# Side-chain swaps in an antibody Fv against VC_2546

The target was the putative gamma-glutamylcyclotransferase VC_2546.

Target sequence (residues named without a prefix): MQHLVFVYGTLRHGESNHTYLQHSQLLGQFETKPEYALYDLGAYPGLVEGHQSVHGEVYLVDEHTLAQLDILEDVPVEYRRDTIETPFGTAWIYIYQETHRLHSLIDSGDWCQRV

Starting Fv (heavy chain H:, light chain L:, each numbered sequentially): VH: QVQLVQSGAEVKKPGSSVKVSCKASGGTISYSAISWVRQAPGQGLEWMGWIVAYSGTTNYAQKFQGRVIITADESSNTAYMELNSLKSEDTAVYYCAKIGGERDEDEDGRRTYYIDIWGQGTMVTVSS VL: DIVLTQTPLSLPVSLGDQASISCRSSQSLLESDGNTHLHWYLQKPGQSPKLLIYKVSNRASGVPDRFSGSGSGTDFTLKISRVEAEDLGVYFCSQITLRLIITFGAGTKLELK

Modelled complex:
Amino acid sequence: MQHLVFVYGTLRHGESNHTYLQHSQLLGQFETKPEYALYDLGAYPGLVEGHQSVHGEVYLVDEHTLAQLDILEDVPVEYRRDTIETPFGTAWIYIYQETHRLHSLIDSGDWCQRV
Amino acid sequence: QVQLVQSGAEVKKPGSSVKVSCKASGGTISYSAISWVRQAPGQGLEWMGWIVAYSGTTNYAQKFQGRVIITADESSNTAYMELNSLKSEDTAVYYCAKIGGERDEDEDGRRTYYIDIWGQGTMVTVSS
Amino acid sequence: DIVLTQTPLSLPVSLGDQASISCRSSQSLLESDGNTHLHWYLQKPGQSPKLLIYKVSNRASGVPDRFSGSGSGTDFTLKISRVEAEDLGVYFCSQITLRLIITFGAGTKLELK
Repeated sequence: MQHLVFVYGTLRHGESNHTYLQHSQLLGQFETKPEYALYDLGAYPGLVEGHQSVHGEVYLVDEHTLAQLDILEDVPVEYRRDTIETPFGTAWIYIYQETHRLHSLIDSGDWCQRV
Repeated sequence: QVQLVQSGAEVKKPGSSVKVSCKASGGTISYSAISWVRQAPGQGLEWMGWIVAYSGTTNYAQKFQGRVIITADESSNTAYMELNSLKSEDTAVYYCAKIGGERDEDEDGRRTYYIDIWGQGTMVTVSS
Repeated sequence: DIVLTQTPLSLPVSLGDQASISCRSSQSLLESDGNTHLHWYLQKPGQSPKLLIYKVSNRASGVPDRFSGSGSGTDFTLKISRVEAEDLGVYFCSQITLRLIITFGAGTKLELK
């Protein structure tokens, strides 16, 4: 079974965890509607509801890859899966849940432009 | 602190099946992966497979493919391992274990994977 | 498939001795991320295994500093500077792939002479 996943952080091309997606097809880049907020947690980002557009990438993943992403994201404790509409179809998105850690907003809405 | 408590010892006849339970407390089995590992008397550790309870996705070691069924019930916070067509060489202690670890900020958001929590083990004896 | 070979399989010691256990991998465990995911577990008699060392050389919480891990590539070593009675048991090296396939060494039994 195939799934679409929108990734906005360390899973993006060129980022530290991208190897989880090394055999998955990139469908394209996508900027969300201004319905999110992207926070810097230090080594990785957290995304919640808010008023930013967030930059990311949509991948077509198999069921085993999706399970590995859930493990990476410590689902359902640290992150939860939700859905987002993209030009490529309905995709999974990881929503951050430990709100006490959310202090440093990434003004650009882009993990790759977080400075 | 998460704890994994397994069902009690079982004595089985060859050709039968066994189903071992693994109940989590102090946390949810919906965490990362729950793995099953066995240890025959006087022998080493042998990985059998894992489940991600949240999705129901499984991965089985090739040796056990077709004989092992790993399941989870999120409502009872319990994982299960069923081993079919038992033989005397299946006599072992069966452990459930949580694959986990922390994201280290020095690792650029990477997660170090290891087994961080083990159940107490369930002895399964297969004898005629 | 990765094979982990431990030597020795049995290591008789006296209390206070230094102990050294080897783990050799059939292929390099250095990942493309620059990390080596080689771990050590201790199983005391009658108990479940417990994490001792992760990522070659990092001690798990509560593990005394007499335990040290080292190595790179295919060759790894666990050392105990002064063996105490609570250190007796079976030591396993282990690795986990990105697809979470787990491999264990055969184990090294640390036991009194």

All structures and binding outcomes were computational estimates, and none was measured.

## 1. H:serine 32 to threonine

H:Ser32, in CDR-H1, made no consistent contact with the target. With threonine there, predicted affinity was lowered relative to the starting design, which remained the parent. The variant could not be placed reliably on the target, so contacts offered no explanation.

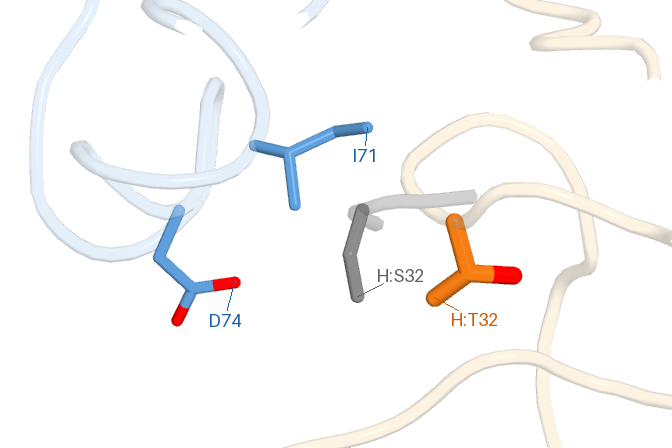
H:serine 32 to threonine near Ile71 and Asp74, with the old side chain gray, the new one orange and target residues blue. Throughout, dashed lines are the polar contacts of just the one model drawn; some don't hold up in repeat predictions, and the text doesn't count them.

## 2. L:leucine 98 to lysine

L:Leu98, in CDR-L3, grazed the helical residues Thr19, Tyr20 and Gln68. The lysine variant was expected to bind far more weakly than the parent. No dependable pose emerged, but a charged amine may have been costly where leucine could shelter beside an aromatic ring.

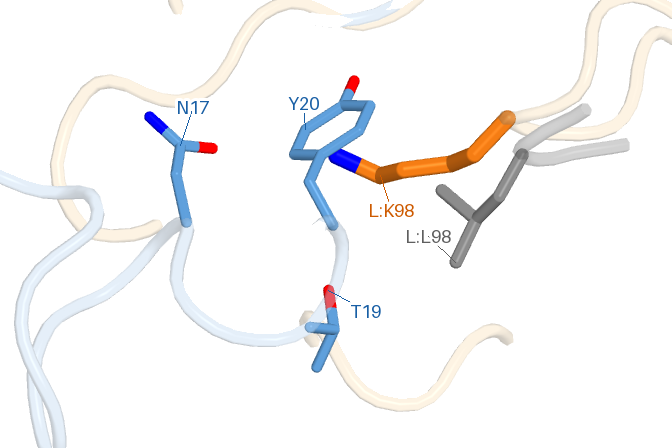
L:leucine 98 to lysine, overlaid on the parent's pose, with Asn17, Thr19 and Tyr20.

## 3. H:glycine 109 to phenylalanine

The backbone of H:Gly109, in CDR-H3, hydrogen-bonded to Asn17. With phenylalanine in place, modelled engagement was worse than the parent's. The binding geometry became uncertain, perhaps because the loop relied on glycine's small size or flexibility.

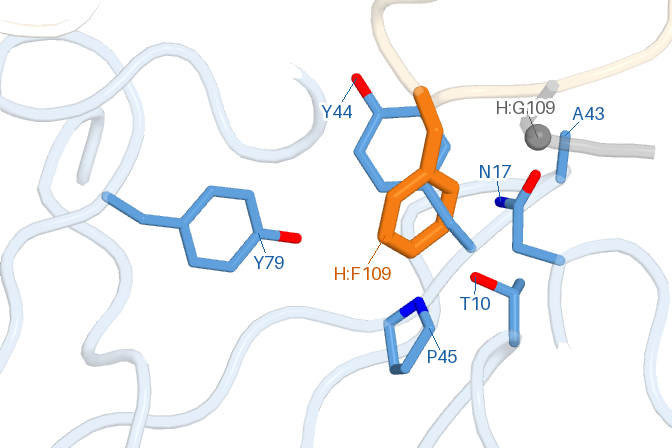
H:glycine 109 to phenylalanine, overlaid on the parent's pose, near Thr10, Asn17, Tyr44 and Tyr79.

## 4. H:aspartate 108 to serine

H:Asp108, in CDR-H3, made a backbone hydrogen bond to Ser16. Under this swap, computed affinity moved upward, and the variant became the parent.

Serine kept the bond. Nearby, H:Arg103 traded packing against Leu72 for a hydrogen bond to its backbone and gained a salt bridge with Glu78. Removing a charge that the backbone contact did not need may have let the loop settle more favorably.

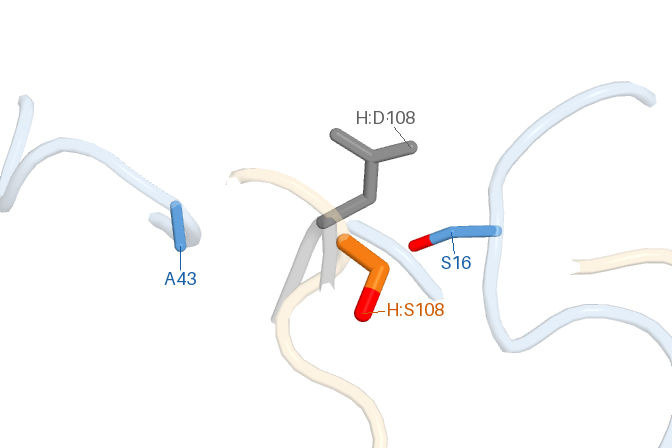
H:aspartate 108 to serine beside Ser16 and Ala43.

## 5. L:arginine 99 to aspartate

L:Arg99, in CDR-L3, hydrogen-bonded to Thr65 and rested against Gln68. The swap enhanced predicted affinity and was carried forward.

Aspartate only brushed Gln68. Elsewhere, H:Glu105 gained packing with Tyr44 and a salt bridge with Arg101, while H:Arg103 lost its bridge to Glu78. Since local contact diminished, the benefit may have been indirect.

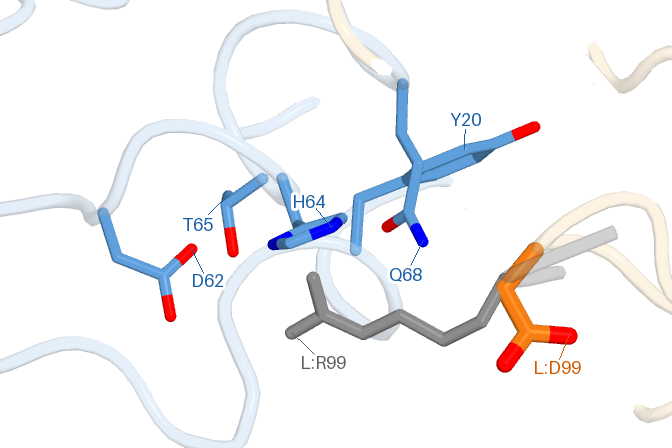
L:arginine 99 to aspartate near His64, Thr65 and Gln68.

## 6. H:threonine 57 to valine

H:Thr57, in CDR-H2, lay against His64 and Ala67 on a target helix. Valine raised modelled affinity relative to the parent and was kept.

It preserved both contacts and also reached Glu63. Valine has threonine's branched shape with a methyl in place of the hydroxyl, which probably suited a site based on packing.

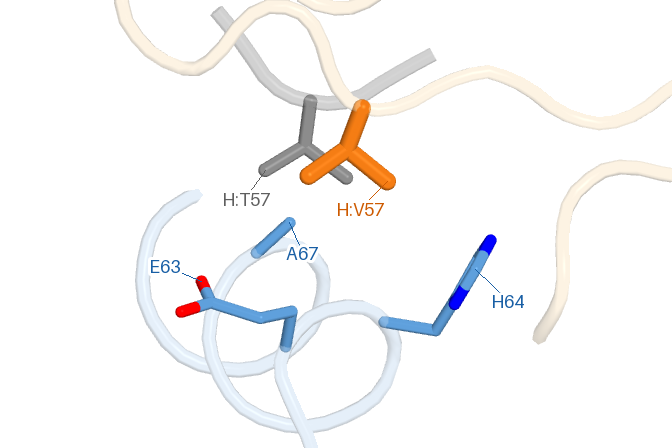
H:threonine 57 to valine with Glu63, His64 and Ala67.

## 7. H:arginine 110 to phenylalanine

H:Arg110, in CDR-H3, leaned on Ser16 and hydrogen-bonded to its backbone. The phenylalanine variant was expected to bind more weakly than the parent and was dropped. Its ring only skimmed Ser16 and Asn17, and the missing hydrogen bond was the likely cost.

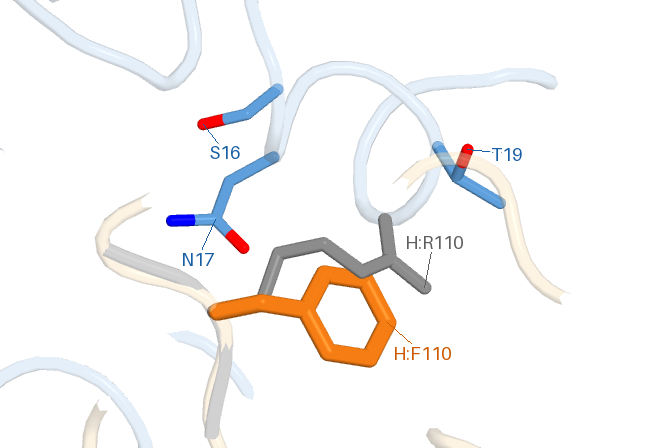
H:arginine 110 to phenylalanine near Ser16, Asn17 and Thr19.

## 8. H:tryptophan 50 to phenylalanine

H:Trp50, in CDR-H2, packed against His64. With phenylalanine in place, predicted engagement was far worse, and the parent stood.

The smaller ring scarcely reached His64, and L:Leu98 lost the packing it had by then acquired against Thr19. The larger indole may have both filled the space beside the helix and supported the light-chain loop.

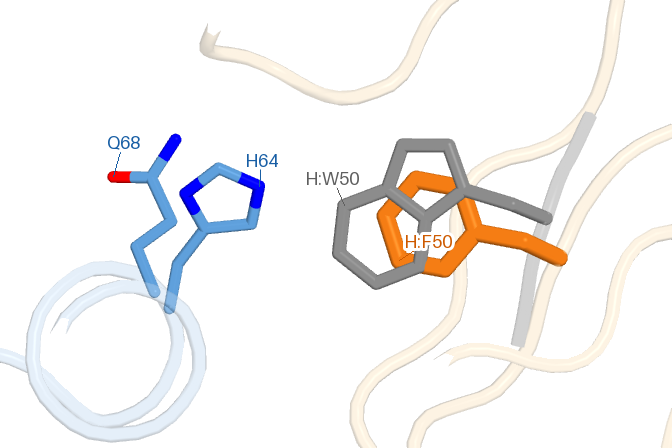
H:tryptophan 50 to phenylalanine beside His64 and Gln68.

## 9. H:arginine 110 to tyrosine

The parent's H:Arg110 met Ser16 through packing and a hydrogen bond to the target backbone. Under the tyrosine swap, computed affinity moved sharply downward, so arginine stayed.

Like phenylalanine, tyrosine made only glancing contact with Ser16 and Asn17. Apparently neither rigid ring could replace a long, flexible hydrogen-bond donor. The contacts did not explain why tyrosine cost more.

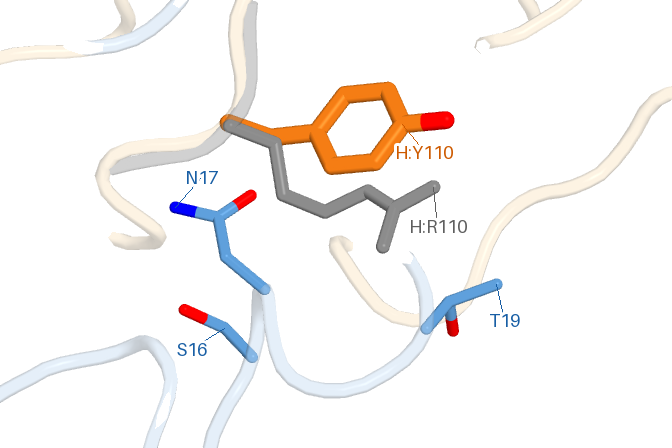
H:arginine 110 to tyrosine near Ser16, Asn17 and Thr19.

## 10. H:arginine 103 to lysine

H:Arg103, in CDR-H3, packed against Tyr44 and Leu72, hydrogen-bonded to the Leu72 backbone and formed a salt bridge with Glu73. Lysine greatly reduced predicted affinity and was discarded.

No reliable pose was found. Positive charge alone seemed insufficient, plausibly because arginine's flat guanidinium can pack while donating hydrogen bonds in several directions.

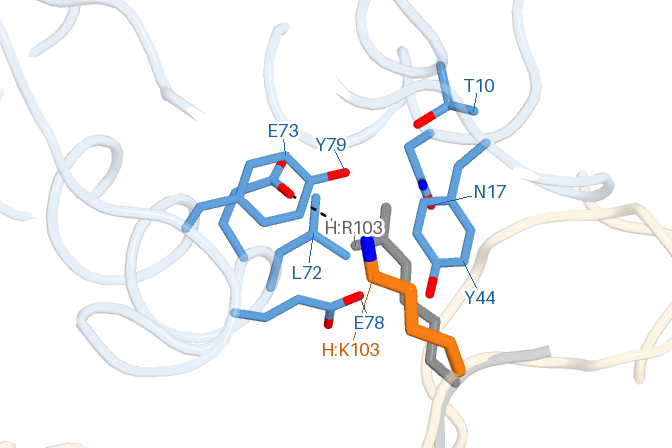
H:arginine 103 to lysine among Tyr44, Leu72, Glu73 and Glu78.

## 11. H:glutamate 105 to tyrosine and H:arginine 110 to glutamate

In CDR-H3, H:Glu105 shared a main-chain hydrogen bond with Ala43, lay against Tyr44 and formed a salt bridge with Arg101. H:Arg110 held the Ser16 backbone. Together, the swaps left modelled affinity far below the parent's, and neither was kept.

H:Tyr105 retained the Ala43 and Tyr44 contacts without the salt bridge, while H:Glu110 touched Ser16 without the hydrogen bond. Either loss could have mattered, and their effects could not be separated.

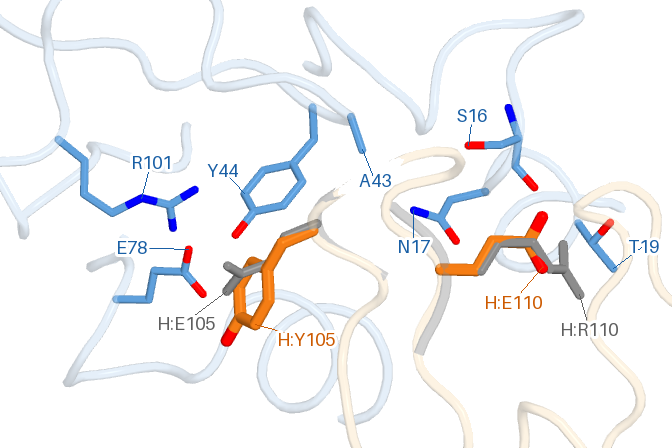
H:glutamate 105 to tyrosine and H:arginine 110 to glutamate, with Ser16, Ala43, Tyr44 and Arg101.

## 12. H:aspartate 104 to glutamate

H:Asp104, in CDR-H3, made marginal contact with Ala43 and Tyr44. The glutamate variant was expected to bind much more weakly than the parent and was set aside.

Glutamate found no lasting partner on the target. H:Glu105 lost its Tyr44 packing and Arg101 bridge, and H:Arg103 lost its Leu72 packing. New contacts from H:Val52 to Ile71 and H:Arg103 to Glu78 evidently did not compensate. The extra methylene may have disturbed the loop shape that positioned its neighbors.

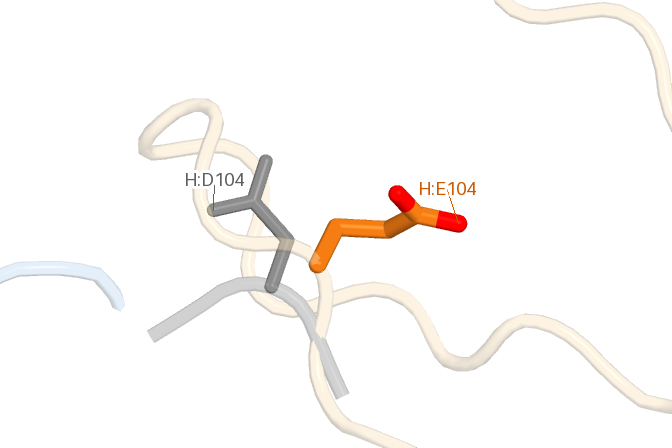
H:aspartate 104 to glutamate, with no target residue near enough to draw.

## 13. L:leucine 100 to valine

L:Leu100, in CDR-L3, lightly touched Ile71. With valine in place, predicted engagement was worse than the parent's, so leucine remained.

Valine touched Ile71 lightly too. H:Ala33 and H:Val52 gained packing there, but H:Val57 lost its packing with His64 and H:Arg103 with Leu72. The shorter side chain may have shifted the overall fit.

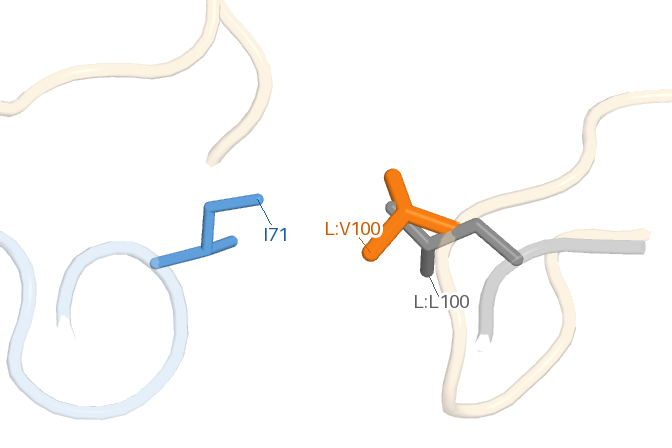
L:leucine 100 to valine beside Ile71.

## 14. H:glutamate 105 to arginine

H:Glu105 linked CDR-H3 to Ala43, Tyr44 and Arg101. Under this charge reversal, computed affinity moved downward, and the parent was retained.

H:Arg105 gave up Ala43 and Arg101. It packed against Tyr44 and Leu72, bonded to the Leu72 backbone and paired with Glu73, while H:Arg103 lost its own packing and salt bridge there. The new arginine appeared to displace an existing anchor while abandoning glutamate's role.

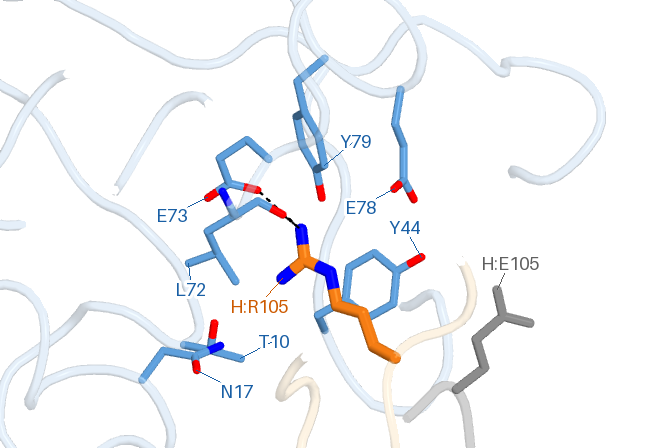
H:glutamate 105 to arginine, with the parent overlaid on the new pose, near Tyr44, Leu72 and Glu73.

## 15. H:serine 108 to threonine and H:tyrosine 113 to threonine

In CDR-H3, H:Ser108 made a backbone hydrogen bond to Ser16, while H:Tyr113 hydrogen-bonded to Tyr20 and rested on Ile71. The pair of swaps strongly reduced predicted affinity and was dropped.

H:Thr108 kept its bond, but H:Thr113 had no stable contact. H:Val57 lost packing with Ala67, as did L:Leu98 with Thr19 and Tyr20, although H:Arg111 gained Ile71. Losing tyrosine's reach was a plausible cause, but neither swap was tested alone.

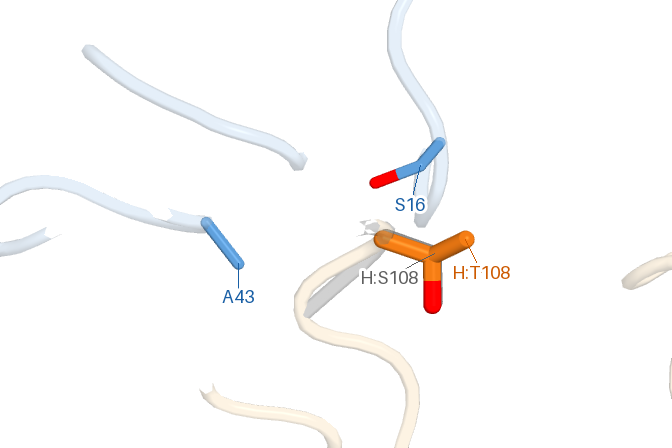
H:serine 108 to threonine beside Ser16 and Ala43.

## 16. H:serine 55 to aspartate and H:aspartate 106 to threonine

H:Ser55, in CDR-H2, grazed Ala67, and H:Asp106, in CDR-H3, grazed Ala43. Relative to the parent, modelled affinity was raised, and both swaps were kept.

H:Asp55 packed against Ala67 and formed a salt bridge with Arg81, despite lying near the similarly charged Asp70. H:Thr106 still only brushed Ala43. H:Tyr31 shifted from Val75 to Val77, H:Val52 gained Ile71, and H:Tyr54 exchanged a hydrogen bond with Asp70 for packing against Val75. The new bridge may have helped, but the gain could be assigned only to the pair.

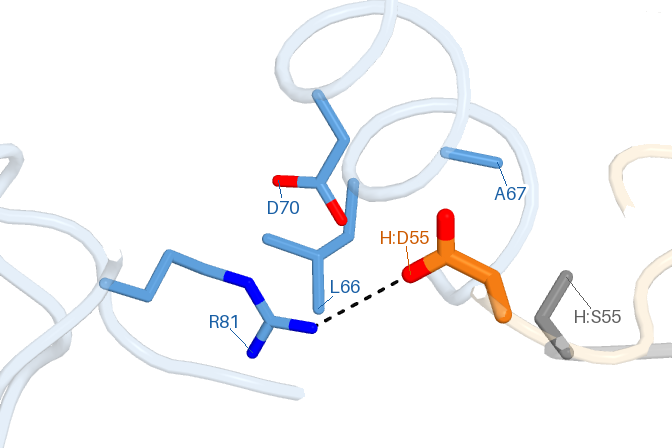
H:serine 55 to aspartate with Leu66, Ala67, Asp70 and Arg81.

## What the predictions favored

The best design was variant 16: VH: QVQLVQSGAEVKKPGSSVKVSCKASGGTISYSAISWVRQAPGQGLEWMGWIVAYDGVTNYAQKFQGRVIITADESSNTAYMELNSLKSEDTAVYYCAKIGGERDETESGRRTYYIDIWGQGTMVTVSS VL: DIVLTQTPLSLPVSLGDQASISCRSSQSLLESDGNTHLHWYLQKPGQSPKLLIYKVSNRASGVPDRFSGSGSGTDFTLKISRVEAEDLGVYFCSQITLDLIITFGAGTKLELK

It combined H:aspartate 108 to serine, L:arginine 99 to aspartate, H:threonine 57 to valine, H:serine 55 to aspartate and H:aspartate 106 to threonine. Its interface was confidently modelled, and it was predicted to bind far better than the starting Fv.

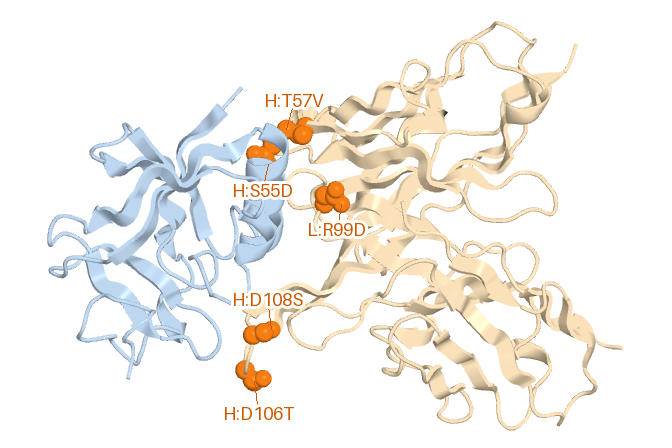
The final complex, with the target pale blue, the binder pale orange and side chains that differ from the start as orange spheres.

Along the target helix carrying His64, Ala67 and Ile71, the predictions favored aromatic and nonpolar packing from a large H:Trp50 and compact H:Val52 and H:Val57. H:Tyr113 spanned Ile71 and Tyr20, and the uncharged L:Leu98 covered Thr19 and Tyr20.

In CDR-H3, they favored specific polar partners: H:Arg103 for Leu72 and Glu73, an acidic H:Glu105 for Arg101, and H:Arg110 for the Ser16 backbone. H:Arg111, never varied, held the Leu72 backbone. Small, neutral H:Ser108 and H:Gly109 suited the backbone-mediated contacts with Ser16 and Asn17. L:Asp99 was also preferred, as was H:Asp55 facing Arg81 when paired with H:Thr106.

The predictions argued against aromatic rings at H:109 or H:110, lysine at L:98 and a competing arginine at H:105. Even conservative swaps at H:32, H:50, H:103, H:104 and L:100 were disfavored, so neither chemical similarity nor sparse target contact made a residue safe to change.